Designing an antibody Fv against a beetle Ig-like protein

The target was an Ig-like domain-containing protein from Cucujiformia, possibly a single domain of it: MEESYFDIIDIQAQAEIQGAPELYIRAGSLLRLVCTLKHSTEPPAFVFWFHEQRMINYDQGISVVESRSSSILHLQDADKSHNGNYTCSPSNAVPASINVHVLNATADLKSISS

The starting binder was an antibody Fv: VH: QVQLQESGAEVMKPGASVKISCKATGYDILLYHTEWMKQRPGGGLEYIGEIDPYDGDTYYNEKFKGKATFTADTSSNTAYMQLSSLTSEDSAVYYCARFDVKGSYWGQGTTLTVSS VL: DIELTQSPATLSVTPGDSVSLSCRASQSVYIKLHWYQQKSHEPPRLLIKYISQLASGIPSRFSGSGSGTDFTLSINSVETEDFGMYFCGQMYRSPYTFGGGTKLEIK

Here is the predicted structure of the unmutated complex.
Amino acid sequence: MEESYFDIIDIQAQAEIQGAPELYIRAGSLLRLVCTLKHSTEPPAFVFWFHEQRMINYDQGISVVESRSSSILHLQDADKSHNGNYTCSPSNAVPASINVHVLNATADLKSISS
Amino acid sequence: QVQLQESGAEVMKPGASVKISCKATGYDILLYHTEWMKQRPGGGLEYIGEIDPYDGDTYYNEKFKGKATFTADTSSNTAYMQLSSLTSEDSAVYYCARFDVKGSYWGQGTTLTVSS
Amino acid sequence: DIELTQSPATLSVTPGDSVSLSCRASQSVYIKLHWYQQKSHEPPRLLIKYISQLASGIPSRFSGSGSGTDFTLSINSVETEDFGMYFCGQMYRSPYTFGGGTKLEIK
Repeated sequence: MEESYFDIIDIQAQAEIQGAPELYIRAGSLLRLVCTLKHSTEPPAFVFWFHEQRMINYDQGISVVESRSSSILHLQDADKSHNGNYTCSPSNAVPASINVHVLNATADLKSISS
Repeated sequence: QVQLQESGAEVMKPGASVKISCKATGYDILLYHTEWMKQRPGGGLEYIGEIDPYDGDTYYNEKFKGKATFTADTSSNTAYMQLSSLTSEDSAVYYCARFDVKGSYWGQGTTLTVSS
Repeated sequence: DIELTQSPATLSVTPGDSVSLSCRASQSVYIKLHWYQQKSHEPPRLLIKYISQLASGIPSRFSGSGSGTDFTLSINSVETEDFGMYFCGQMYRSPYTFGGGTKLEIK
């Protein structure tokens, strides 16, 4: 039997987030997430960013910059409310996610005292 | 309030170089690309390219490669464009801008006159 | 490069008239088509983003419509402050490109 289906490969465009699956940052620092596409020559019409399941593209304190085939999310002065799952969902690709962990510098210092 | 302040008008001779500055206030240029445009008298806008000040990554429209060079200084919150080997074809108003999903913000424009 | 063709090049109208300005793209720009107004000796000002969304502070007499490759800016009841140049711009594919503009002038 021929495997002719296999010869016609439908490679789906897929999002990637730099540094996935986990990112650790210090409280007070910049959260920067870079989303790019694999297996596509077409830029997306739009890229949705989610924190957990809520779209954040237009939130105060959030910068979303799109250039060429990437979307870059910035958030200054990260704190523990910014912990959790972030999803990049391009209009033309399978989405990608990353888990963000904001480390409390005070907690790190307490581990040394005693 | 977001503002982009460009350097003042320039009159230059052919063959010279010029550096136009774009100082941002009301936001940190680290978080956004800075865009550059050219507009000749009575003409439309041409996109020159952009810089990401975070890592210095640049894009140049093929028409301006070798003509324009972008830099940025995040400590002074200022982006720069240098134009080299000036000719009369470079006489125009040059804009810096920030484009994002919430809107667009433009400098006041820098008029460059190249005359022999 | 994606070419944006605006028509007409010039519109001469009386205040109170309603007008439509055309912008056609050489290939689809999806929703990433924006409209700008430029008055003499000023930088461009964003009017409409993403085909049809009014930018902050823009009067409701401005509206945008279209899809894919064909786009329209409409001005309902032109006011004297509306005279000037109008450009469409696409931010879908680098290099970003702009239309040649439509001049709206008093008849």

The site combined strand residues L30, R32, S63 to S67, I72, H74 and Q76 with loop residues T41 to F46, N57 to I62 and R68. Target residues have no prefix, while H: and L: mark the binder's heavy and light chains, each numbered sequentially. All structures and binding effects here are model predictions, so experiments might show something different.

The first design made the change H:D52->T in CDR-H2, where the aspartate formed a salt bridge with R32. It was predicted to bind far worse and was dropped. No reliable pose emerged, so the cost of losing the charge pair could only be inferred.

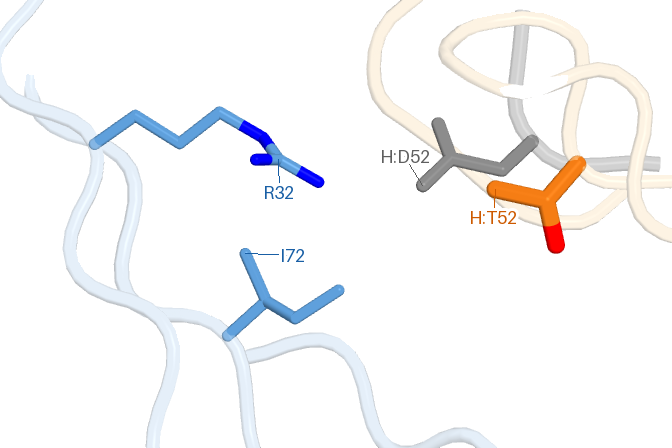
H:D52->T is shown near R32 and I72, with the old side chain gray, the new one orange and target residues blue. Dashes in these pictures mark polar contacts in a single prediction; a bond that most other predictions lack is treated as absent in the text.

In CDR-L1, L:Y30->K replaced a tyrosine resting against A45. This was predicted to boost binding and gave the best design so far. The lysine kept the A45 contact and paired with E42, which lost its salt bridge to L:R93. Lysine probably suited the spot because its carbon chain can pack while its charged tip reaches the acid.

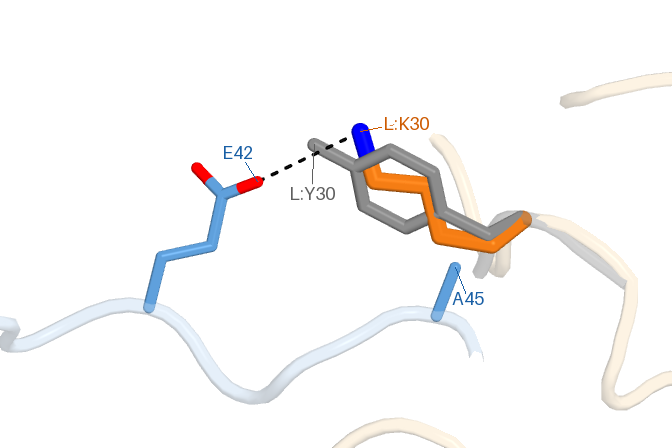
L:Y30->K is shown with target E42 and A45.

Next door, L:I31->W replaced an isoleucine packed against F46. The predicted effect was strongly negative, so isoleucine stayed. Tryptophan lost that packing and only grazed A45, suggesting that its large ring did not fit the space beside F46.

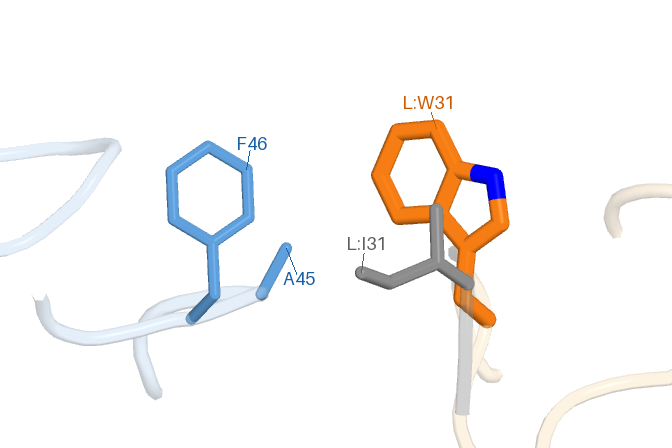
L:I31->W is shown with target A45 and F46.

L:Y92->L and L:S94->I came together in CDR-L3. The tyrosine lay against P43 and hydrogen-bonded to its backbone and to E42, while the serine hardly reached R68. The pair was predicted to diminish binding and was discarded. Leucine still packed against P43, isoleucine met R68, and L:K30 and L:R93 gained contacts around E42. Those gains may not have repaid the lost tyrosine hydrogen bonds, though neither change was tested alone.

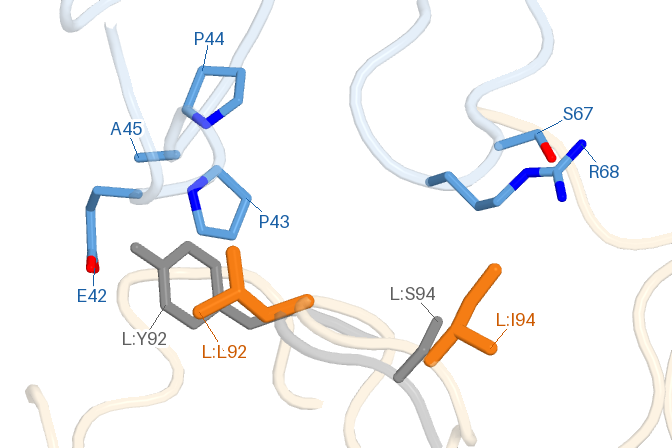
L:Y92->L and L:S94->I are shown with target E42 to A45, S67 and R68.

H:L31->F altered a CDR-H1 leucine that touched L30, H74 and Q76 and hydrogen-bonded through its backbone to S63 and H74. This design was predicted to bind more weakly and was set aside. Phenylalanine made the same contacts, but the hydrogen bond from H:D28 to Q76 disappeared, perhaps because the larger ring crowded it.

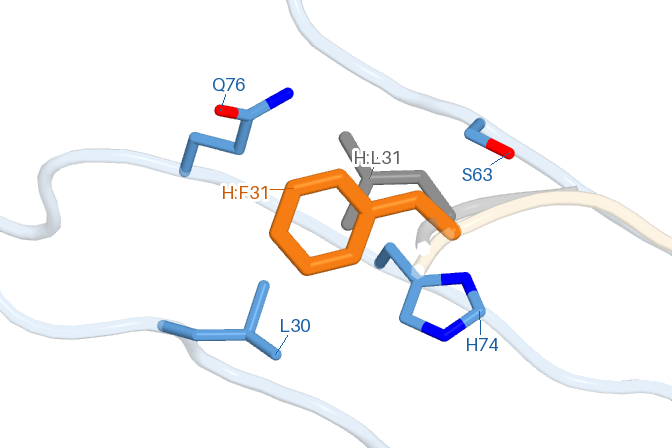
H:L31->F is shown with target L30, S63, H74 and Q76.

The next design combined L:K32->R in CDR-L1 with L:Y50->G in CDR-L2. The lysine formed a salt bridge with E66, and the tyrosine just brushed Y58. Together the changes were predicted to be about neutral, and they were not adopted. Arginine kept the bridge and added a hydrogen bond to the A45 backbone, while glycine made no lasting contact. A gain and a loss may have cancelled, or both may have mattered little.

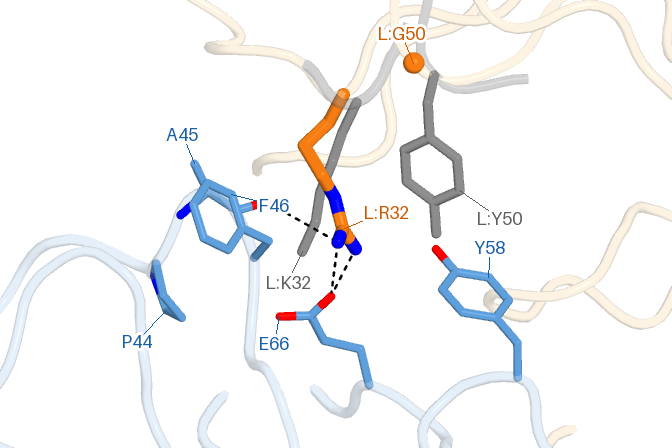
L:K32->R and L:Y50->G are shown with target P44 to F46, Y58 and E66.

H:D28->S and H:L31->A shortened two CDR-H1 residues, the aspartate bonded to Q76 and the leucine lying against L30, H74 and Q76. Predicted binding was much weaker, and both were reverted. Serine scarcely reached Q76, and alanine retained only its H74 contacts. New hydrogen bonds elsewhere, to S63, V64 and E66, apparently could not make up for the thinner coverage of this patch.

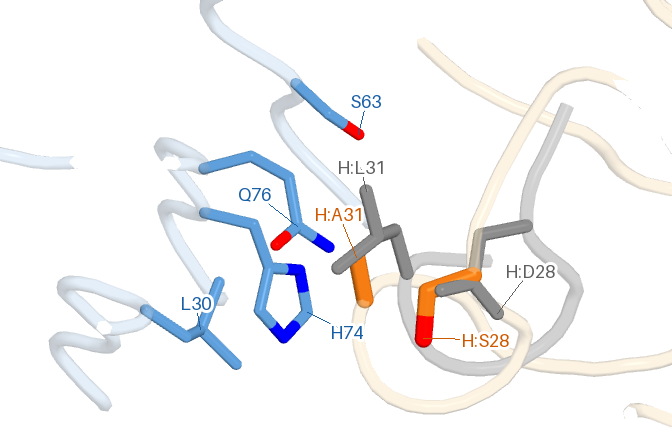
H:D28->S and H:L31->A are shown with target L30, S63, H74 and Q76.

In CDR-H3, H:K102->Y replaced a lysine that lay along Y58 and hydrogen-bonded to the backbone of D59 and I62. The change was predicted to be deleterious and was not kept. Tyrosine bonded to the N57 backbone instead. Although L:R93 gained a bond to T41, H:L31 lost its bond to H74 and L:I31 its packing on F46. Lysine's flexible, charged tip probably suited this loop's carbonyl oxygens better than a single hydroxyl did.

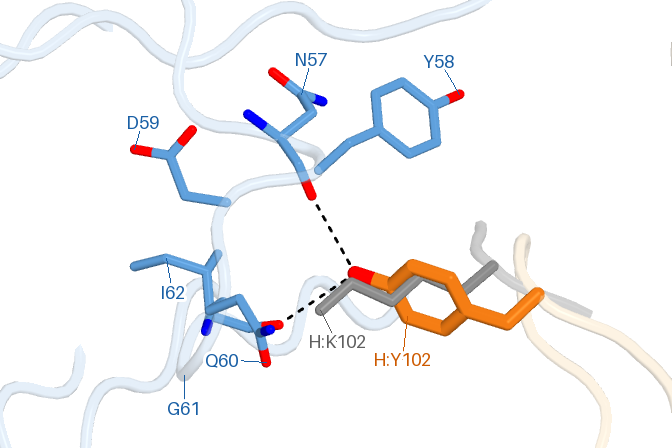
H:K102->Y is shown with the target loop from N57 to I62.

L:K32->F put an aromatic ring in place of the lysine paired with E66. The design was predicted to bind far more weakly and was rejected. It gave no dependable pose to inspect, but leaving E66 against a nonpolar ring was a plausible cause.

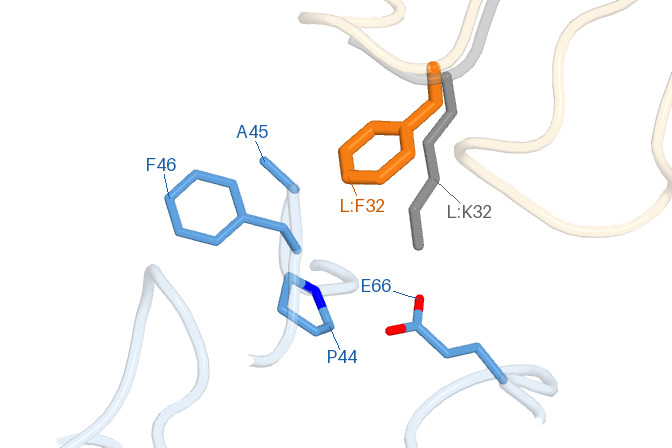
L:K32->F is laid onto the earlier design's pose, with target P44 to F46 and E66.

H:D57->W in CDR-H2 was then combined with L:K32->R, replacing salt-bridge partners of R68 and E66, respectively. The predicted effect was positive, and both joined L:K30 in the best design so far. Tryptophan packed against R68, which gained salt bridges to H:D52 and H:D55 and traded contact with H:Y59 for H:H33. L:R32 kept the E66 bridge, packed against that residue and bonded to the A45 backbone. Either set of contacts could have helped, since neither change was isolated.

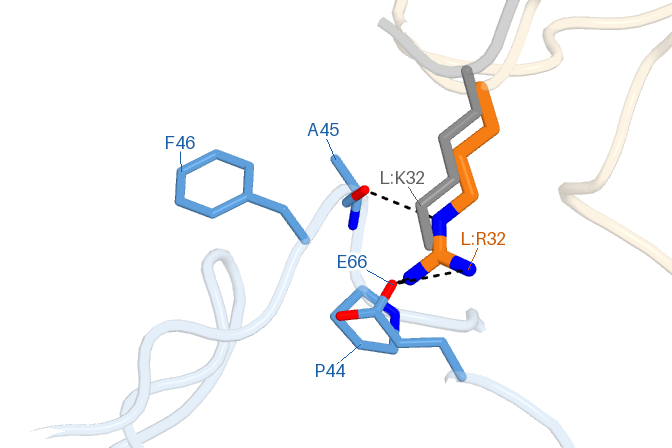
L:K32->R is shown with target P44 to F46 and E66.

H:Y32->S and H:K102->I replaced a CDR-H1 tyrosine touching S63 and the lysine contacting Y58, D59 and I62. This was predicted to diminish binding greatly, so neither was retained. Serine only skimmed V65, and isoleucine made glancing contact with the Y58 loop. Its side chain cannot donate hydrogen bonds, a likely cost, though the serine may also have contributed.

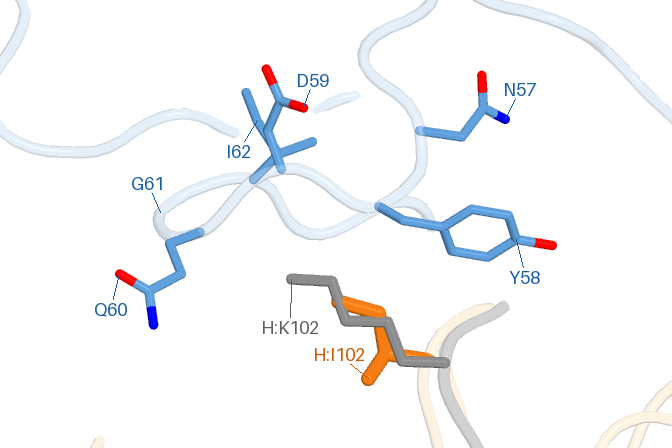
H:K102->I is shown with target residues N57 to I62.

Another design paired H:Y54->W in CDR-H2 with H:V101->E in CDR-H3. The tyrosine rested on L30 and R32, while the valine touched Y58, V64 and E66 and shared a backbone hydrogen bond with V64. Predicted binding was essentially unchanged, and the best design so far stood. Tryptophan kept the tyrosine's partners. Glutamate packed against F46, Y58 and V64 and bonded to N57, but the V64 backbone bond was gone. With CDR-H1 also gaining and losing contacts, the exchanges seemed to balance.

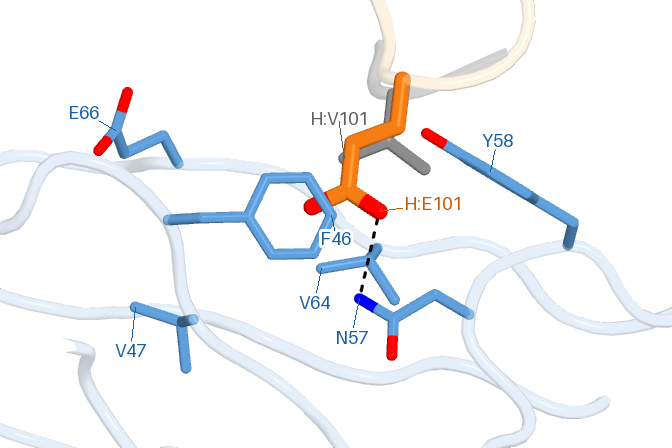
H:V101->E is shown with target F46, V47, N57, Y58, V64 and E66.

L:Y96->F removed the hydroxyl from a CDR-L3 tyrosine in faint contact with E66 and S67. It was predicted to be highly deleterious, and tyrosine stayed. Phenylalanine had no stable target contact, while L:Y50 gained a hydrogen bond to E66. The hydroxyl seemed to matter, but these contacts did not explain so large a loss.

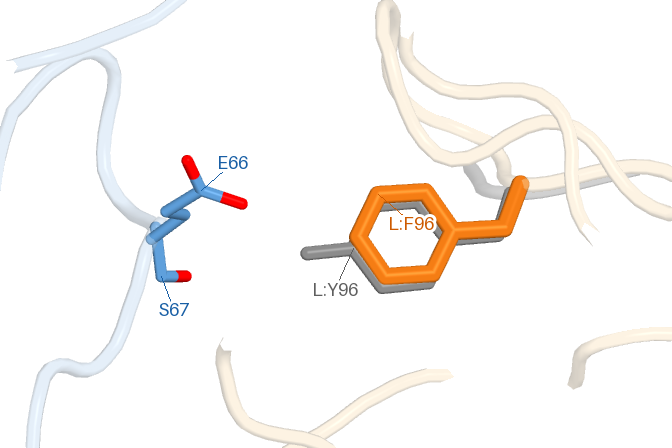
L:Y96->F is shown with target E66 and S67.

H:W57->S and L:K30->D altered the tryptophan against R68 and the lysine that paired with E42 and touched A45. The design was predicted to bind worse and was dropped. Serine lost hold of R68, as did H:H33 and H:D52. Aspartate still touched A45, but the E42 salt bridge returned to L:R93. Both the uncovering of R68 and repulsion from E42 may have played a part.

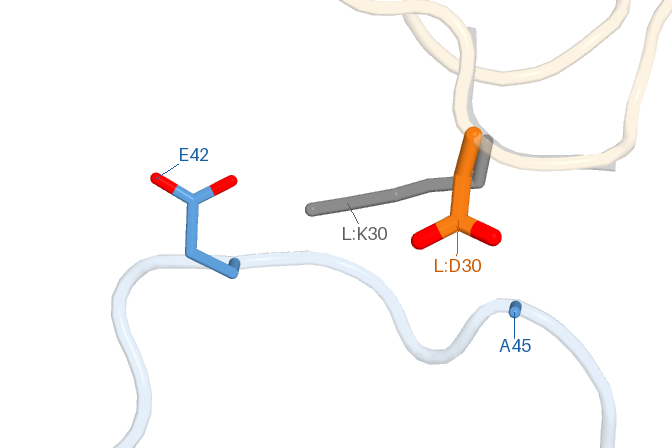
L:K30->D is shown with target E42 and A45.

H:L31->V and H:Y32->A replaced the leucine against L30, H74 and Q76 and the tyrosine against S63. This design was predicted to bind more tightly and became the best design so far. Valine kept both backbone hydrogen bonds and packed against S63, H74 and Q76, while alanine only grazed V65. New hydrogen bonds linked H:R98 to S63, L:R32 to the P44 backbone and L:Y96 to the E66 backbone. The smaller pair may have let the Fv settle closer, though their separate roles were unresolved.

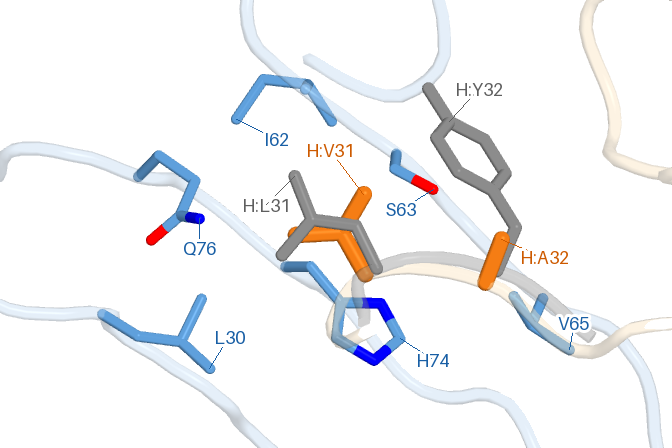
H:L31->V and H:Y32->A are shown with target L30, I62, S63, V65, H74 and Q76.

The best design overall carried H:L31->V, H:Y32->A, H:D57->W, L:Y30->K and L:K32->R. It was predicted to bind far better than the start, with a confidently modelled interface. Its sequence was: VH: QVQLQESGAEVMKPGASVKISCKATGYDILVAHTEWMKQRPGGGLEYIGEIDPYDGWTYYNEKFKGKATFTADTSSNTAYMQLSSLTSEDSAVYYCARFDVKGSYWGQGTTLTVSS VL: DIELTQSPATLSVTPGDSVSLSCRASQSVKIRLHWYQQKSHEPPRLLIKYISQLASGIPSRFSGSGSGTDFTLSINSVETEDFGMYFCGQMYRSPYTFGGGTKLEIK

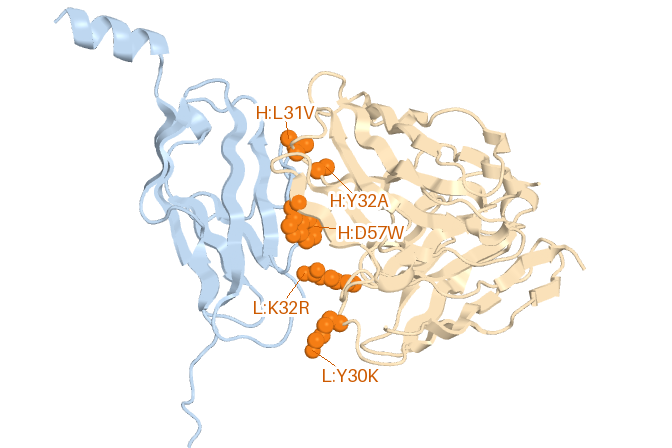
The final complex is shown with the target pale blue, the binder pale orange and side chains that differ from the start as orange spheres.

For this target, the predictions favored complementary charges: L:K30 at E42, a basic residue such as L:R32 at E66, and H:D52 between R32 and R68, with H:D55 and H:W57 also around R68. They favored hydrogen-bond donors facing exposed backbone, namely H:K102, L:Y92 and L:Y96. Packing was best served by moderate aliphatic side chains, L:I31 on F46 and H:V31 by H74, the latter alongside a small H:A32. The predictions argued against removing those charges or donors, placing bulky aromatics at position 31 of either chain, and trimming H:D28 and H:L31 together to serine and alanine.